# A Nanobody at the Helix and Strand Surface of HflX

A glutamine, whose amide can both donate and accept hydrogen bonds, projects from a helix of the GTP-binding protein HflX of *Belnapia rosea*. That helix and the nearby strands and loops formed the site studied here with a 124-residue nanobody. All structures were modeled, and every statement about binding is a prediction drawn from those models rather than a measurement.

Target sequence, possibly one domain of the protein: MQAMCDPQQTLQHNPMVEDLLVLPYAKQGLIGEVYESAWVLSEEHDETGRVLRVRGLPGAITRLQRSLAAH

Starting nanobody: QVQLQESGGGLVQAGGSLRLSCAASEHTFRNPLSGWFRQAPGKEREFVAAINELDGSTYYADSVKGRFTISRDNAKRTQYLQMSSLKPEDTAVYYCAAAYSSSGYSEEDFYVYWGQGTQVTVSS

Folding the sequences together gives this model.
Amino acid sequence: MQAMCDPQQTLQHNPMVEDLLVLPYAKQGLIGEVYESAWVLSEEHDETGRVLRVRGLPGAITRLQRSLAAH
Amino acid sequence: QVQLQESGGGLVQAGGSLRLSCAASEHTFRNPLSGWFRQAPGKEREFVAAINELDGSTYYADSVKGRFTISRDNAKRTQYLQMSSLKPEDTAVYYCAAAYSSSGYSEEDFYVYWGQGTQVTVSS
Repeated sequence: MQAMCDPQQTLQHNPMVEDLLVLPYAKQGLIGEVYESAWVLSEEHDETGRVLRVRGLPGAITRLQRSLAAH
Repeated sequence: QVQLQESGGGLVQAGGSLRLSCAASEHTFRNPLSGWFRQAPGKEREFVAAINELDGSTYYADSVKGRFTISRDNAKRTQYLQMSSLKPEDTAVYYCAAAYSSSGYSEEDFYVYWGQGTQVTVSS
């Protein structure tokens, strides 16, 4: 837990988690799901796609991971 | 399309060491999570080790902690599994894998890219 916690993080009973996601250009259609399911803390682009740092509830993060893995 | 290729497998005596390597076909390939799984004859494939490529965190199955070390050379986009104090029960086909997310490191369903496997045989 960070000393400068997001107030939303401290209001929830379940601890929120952070994850680093790589969204390859072939899977850019999932970008909306990422923004709908988690707080996007930063987004960078490189030659392979988008690199996203996200924070969210464990169930939401798990769902995103499964969507990324489905192909 | 990214392809993963394992190398370094072989026959080794109990107590010995091996270093497995896993290379991606594209140097620009970037993945937050790299892992190793293994499958012994007649058993389900099981998690061995993983490394978070973006912050360097490492994870190990209880059966290999203290004996195996996962690492990565970011410049070469190559990951390694250093296996020491090998036991006959470590005999298996070892697979490297990569995922788009840094979480779920022990869940093989989250890994998208897989190598073909390399045999490790530990004789007693």

Numbering is sequential along each chain, with no antibody scheme. Swaps always refer to the binder, and each variant was compared with the parent sequence, the best design up to that point. The starting nanobody had no reliably modeled position on the target.

## The CDR3 and CDR1 loops

All told, the Arg30Pro + Gly104Arg + Phe110Leu variant was predicted to bind about as well as the parent sequence. It moved an arginine from CDR1 to CDR3 but still found no dependable pose, and it was set aside.

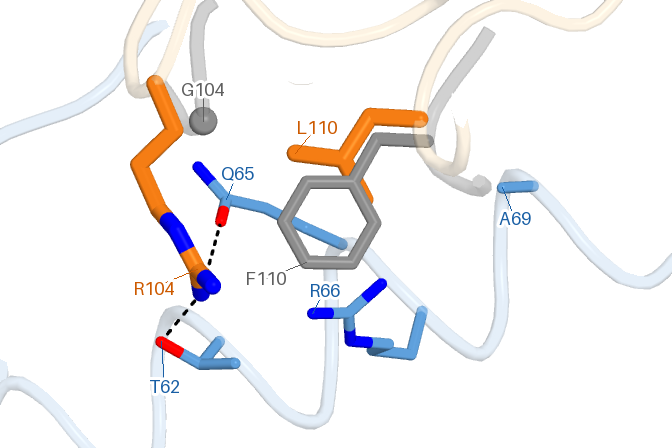
Phe110Leu and Gly104Arg near target Thr62, Gln65, Arg66 and Ala69, with old side chains gray, new ones orange and target residues blue. These views use one predicted model apiece and draw its polar contacts as dashes; only those that persist from model to model count as bonds in the text.

For Tyr100Met + Ser101Arg + Val112Thr, computed affinity seemed lower than that of the parent sequence. An aromatic ring was removed and a long cation added, but without a settled pose neither could be blamed.

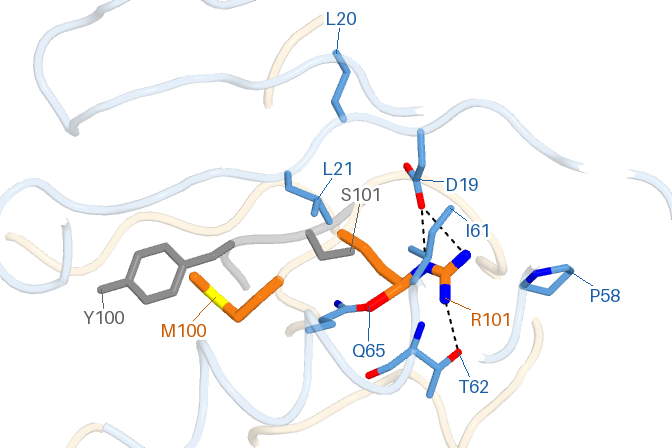
Ser101Arg and Tyr100Met near target Asp19, Leu21, Ile61 and Gln65.

According to the prediction, Ser101Gly + Ser102Asp + Phe110Thr bound worse than the parent sequence. This more acidic, less aromatic CDR3 also lacked a defined placement.

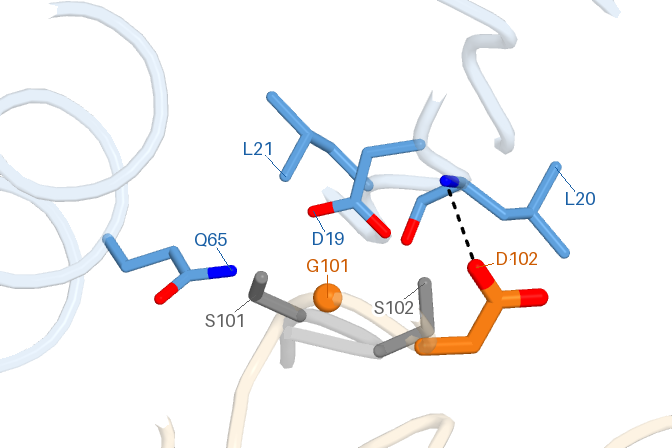
Ser102Asp and Ser101Gly beside target Asp19, Leu20, Leu21 and Gln65.

Edited by Tyr100Asn + Ser102Pro + Ser103Trp, the binder was expected to bind less strongly. Proline restricts a backbone and tryptophan demands room, though no trustworthy contacts showed whether either mattered.

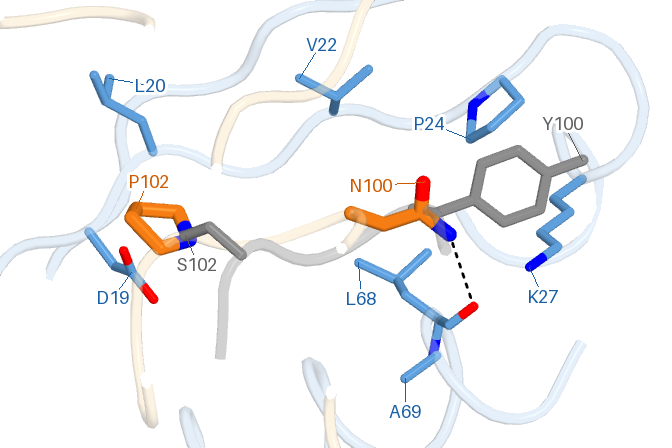
Tyr100Asn and Ser102Pro near target Asp19, Val22, Pro24 and Leu68.

Overall, Phe110Val made no clear difference to predicted binding. The valine did rest against target Gln65, where the parent sequence had offered no reliable contact, but this brought no advantage and the swap was not kept.

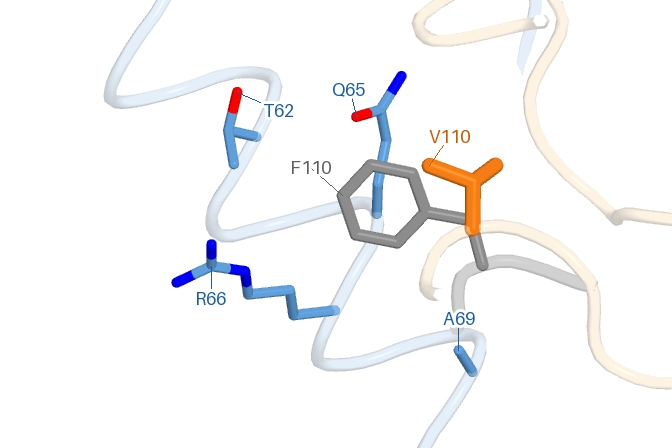
Phe110Val facing target Thr62, Gln65, Arg66 and Ala69.

The Phe110His variant appeared to have lower modeled affinity than the parent sequence. Its ring was more polar, but its pose was uncertain and no contact explained the decline.

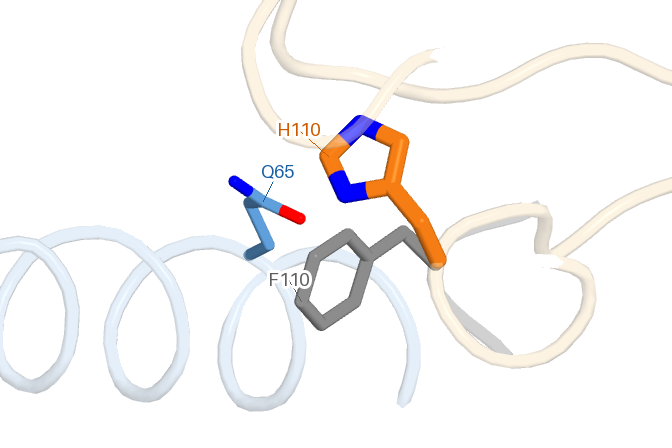
Phe110His with target Gln65, the old binder laid onto the new pose.

By the prediction, Thr28Phe bound much as the parent sequence did. The added aromatic surface in CDR1 left the pose unresolved, and threonine stayed.

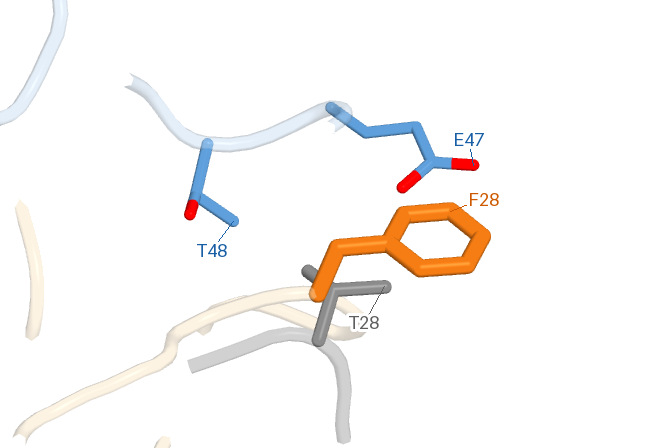
Thr28Phe near target Glu47 and Thr48.

## CDR3 between Asp19 and Gln65

With Ser101Gly + Ser103Val + Val112Ala, the binder was expected to bind far more strongly, and this became the parent sequence. A defined interface appeared. The backbone of binder Gly101 hydrogen-bonded to Gln65 on the target helix, while that of Val103 bonded to both Gln65 and the strand residue Asp19. The valine also nestled against target Val17, Asp19, Ile61 and Thr62, and binder Ala112 met target Ala69.

Smaller residues plausibly let the loop approach closely, with valine supplying nonpolar surface between strand and helix. No swap was isolated, however, and Ser101Gly had already appeared in a less favorable combination.

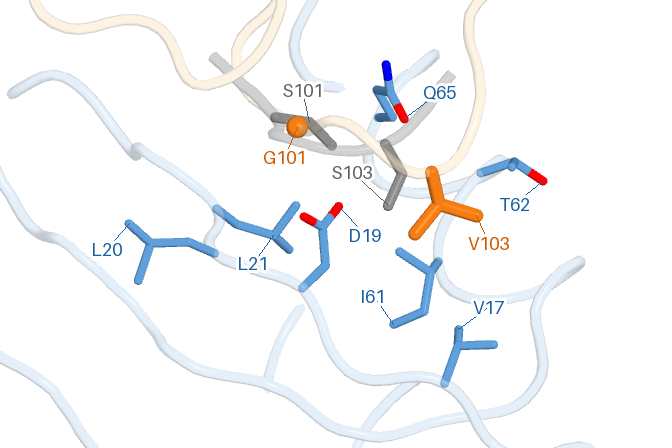
Ser103Val and Ser101Gly among target Val17, Asp19, Ile61, Thr62 and Gln65.

Taken together, Thr28Gln + Gly104Asp + Phe110Tyr gave far weaker predicted binding, and the pose dissolved. In the parent sequence, binder Thr28 had only grazed target Glu47 and Thr48, but the Gly104 backbone had bonded to Gln65, and Phe110 had lain across Thr62, Gln65 and Arg66. An acid near target Asp19 or a hydroxyl against the helix might have disturbed this fit.

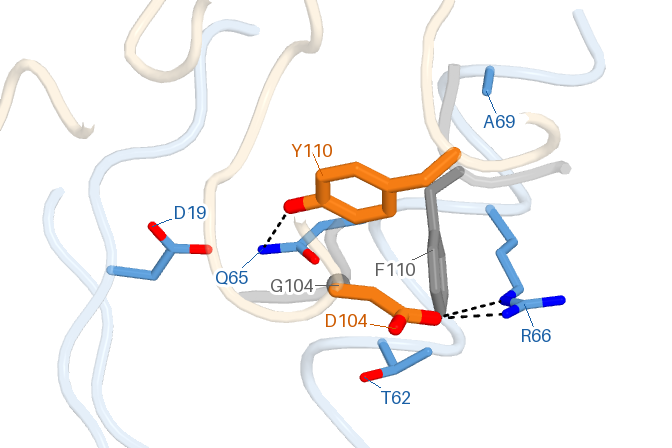
Phe110Tyr and Gly104Asp near target Asp19, Thr62, Gln65 and Arg66.

## The strand edge and the adjoining helix

For Tyr100Phe, computed affinity was higher, and the variant became the parent sequence. Like tyrosine, phenylalanine paired its backbone with that of target Val22 and leaned on Val22, Pro24 and Leu68, although contact with Lys27 disappeared. Binder Val103 meanwhile exchanged target Val17 for Pro58. The largely nonpolar patch around position 100 apparently had little use for the hydroxyl.

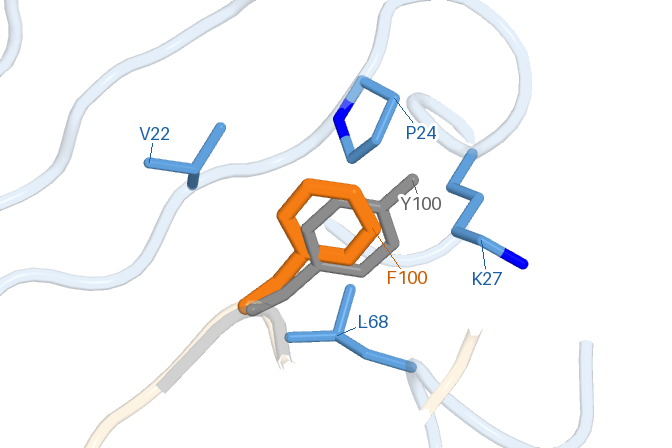
Tyr100Phe against target Val22, Pro24, Lys27 and Leu68.

According to the prediction, Gly101Tyr bound far worse than the parent sequence. Glycine had offered its backbone to target Gln65, whereas with tyrosine no credible pose remained. This single swap suggested either that a large ring had no room there or that the loop needed glycine's conformational freedom.

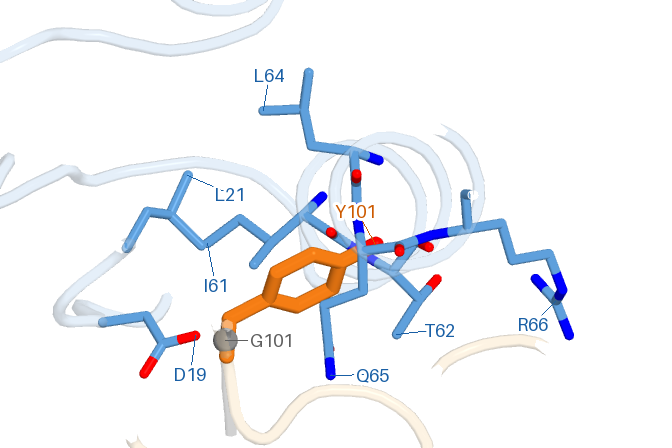
Gly101Tyr laid onto the earlier pose, among target Asp19, Leu21, Ile61, Leu64 and Gln65.

## The rim of the interface

Edited by Arg30Gln + Leu54Glu + Phe100Met, the binder was expected to bind far less strongly, and it lost its defined placement. Binder Arg30 had formed a salt bridge with target Asp46 and a backbone hydrogen bond to Thr48, Leu54 had touched Leu20, and Phe100 had covered the patch around Val22. Removing a charge pair and setting an acid beside a leucine were both plausible costs, inseparable from the loss of the ring.

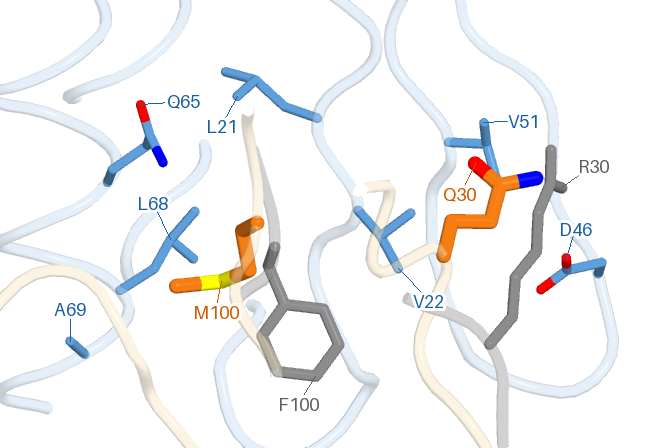
Phe100Met and Arg30Gln laid onto the earlier pose, near target Val22, Asp46, Val51 and Leu68.

All told, Arg30Thr + Gly101His + Phe110Asn was predicted to bind far more weakly, with no stable pose. The swaps removed the partner of target Asp46, put a ring where glycine had approached Gln65, and replaced the phenylalanine on the helix with a small amide. Histidine at 101 echoed the tyrosine result, but any of these changes could have contributed.

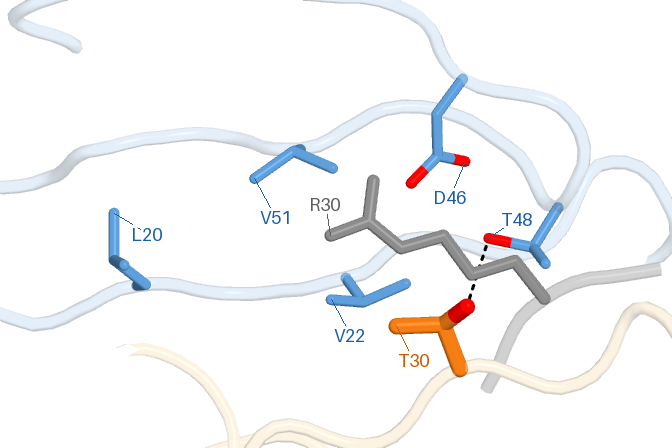
Arg30Thr near target Asp46, Thr48 and Val51.

For Thr28Ser + Asp109Trp + Phe110Trp, modeled affinity appeared far lower, and the pose became uncertain. In the parent sequence, binder Thr28 had touched target Glu47 and made a backbone hydrogen bond to Thr48, while Asp109 had formed a salt bridge with Arg66. Adjacent tryptophans removed that acid and may have crowded the helix surface occupied by Phe110.

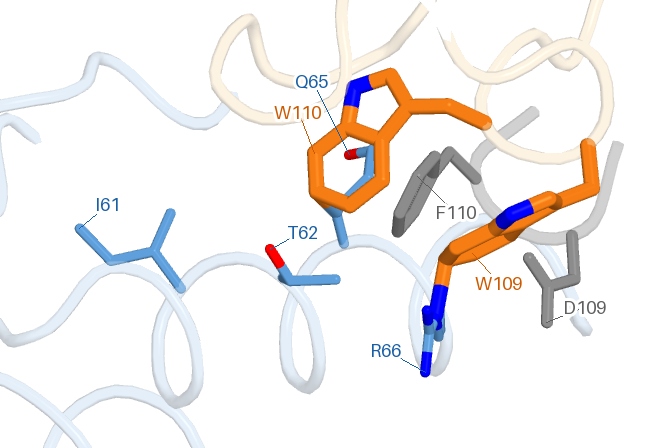
Phe110Trp and Asp109Trp facing target Ile61, Thr62, Gln65 and Arg66.

## Around Asp19 and Val22

The prediction had Asn52Arg + Phe100Leu + Asp109Glu binding better than the parent sequence, which it replaced. In CDR2, Asn52 had made no lasting contact, whereas arginine formed a salt bridge with target Asp19 and hydrogen-bonded to the Glu18 backbone. Leu100 preserved the Val22 backbone pairing and the nonpolar contacts, and also reached Lys27. Glu109 still lay against target Arg66 but lacked the earlier salt bridge. Contact with target Leu20 passed from binder Leu54 to Pro32.

The new charge pair was an appealing explanation for the gain, though it was never tested alone.

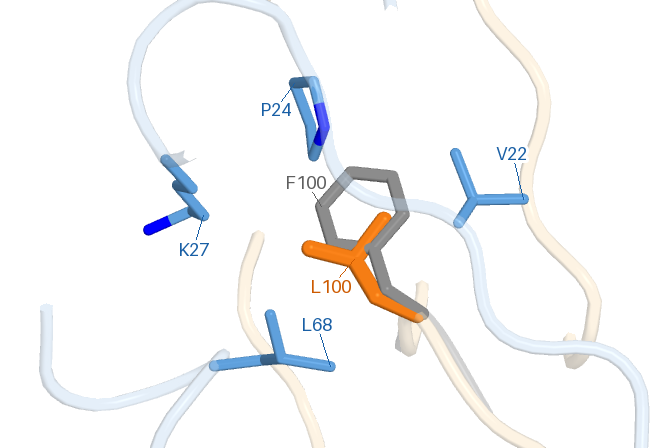
Phe100Leu against target Val22, Pro24, Lys27 and Leu68.

With Pro32Ile + Ser102Lys + Phe110Pro, the binder was expected to bind far less strongly, and no dependable pose survived. Binder Pro32 had rested on target Leu20 and Val22, Ser102 had hydrogen-bonded to Asp19 through both backbone and side chain, and Phe110 had covered the helix. Lysine complemented Asp19 in charge but may have been too long for serine's place, while moving a proline between loops could have reshaped both.

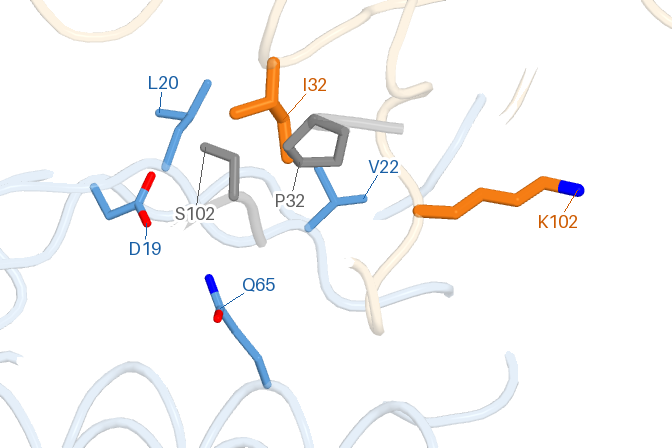
Pro32Ile and Ser102Lys near target Asp19, Leu20, Val22 and Gln65.

On balance, Val103Pro was predicted to bind more weakly. Proline still touched target Asp19 and Ile61, but lost valine's contacts with Pro58 and Thr62 and its backbone hydrogen bonds to Asp19 and Gln65. Proline has no amide hydrogen and constrains the chain, which probably explained why another small nonpolar residue was a poor substitute.

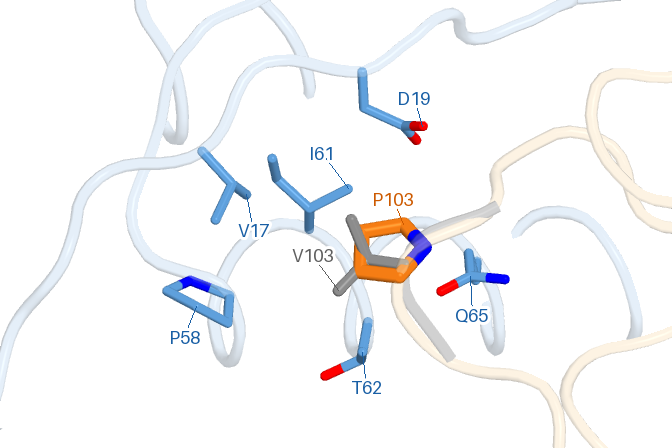
Val103Pro among target Asp19, Pro58, Ile61, Thr62 and Gln65.

## The interface as a whole

The best design carried Asn52Arg + Tyr100Leu + Ser101Gly + Ser103Val + Asp109Glu + Val112Ala relative to the start. It had a confidently modeled interface and far stronger predicted binding.

Final sequence: QVQLQESGGGLVQAGGSLRLSCAASEHTFRNPLSGWFRQAPGKEREFVAAIRELDGSTYYADSVKGRFTISRDNAKRTQYLQMSSLKPEDTAVYYCAAALGSVGYSEEEFYAYWGQGTQVTVSS

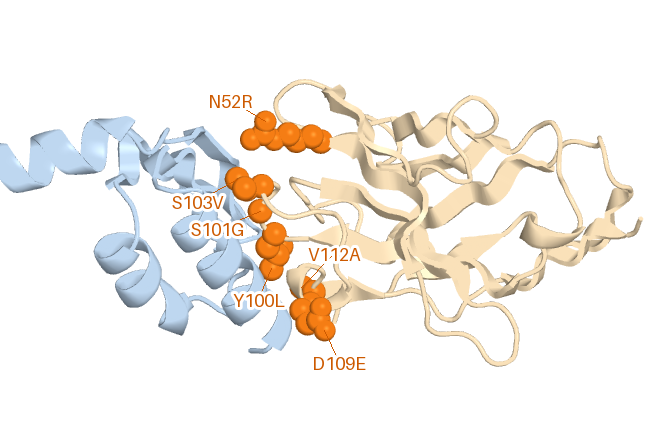
The final complex, with the target pale blue, the binder pale orange and side chains that differ from the start as orange spheres.

The predictions favored a CDR3 whose backbone lay close to the target, pairing with Val22 and hydrogen-bonding to Asp19 and Gln65. The best fit used leucine at binder position 100, glycines at 101 and 104, a small hydroxyl at 102 and valine at 103. Around this core, binder Arg52 complemented target Asp19, Glu107 formed a salt bridge with Arg66, and Glu109 lay alongside it. Pro32 covered the strand, while Phe110 and the small Ala112 fitted the helix.

The clearest things to avoid, according to the models, were a bulky ring at 101 and proline at 103. Charged residues at 102 or 104, loss of Arg30, and replacement of Phe110 in the docked loop also appeared risky, although that evidence came only from combined swaps.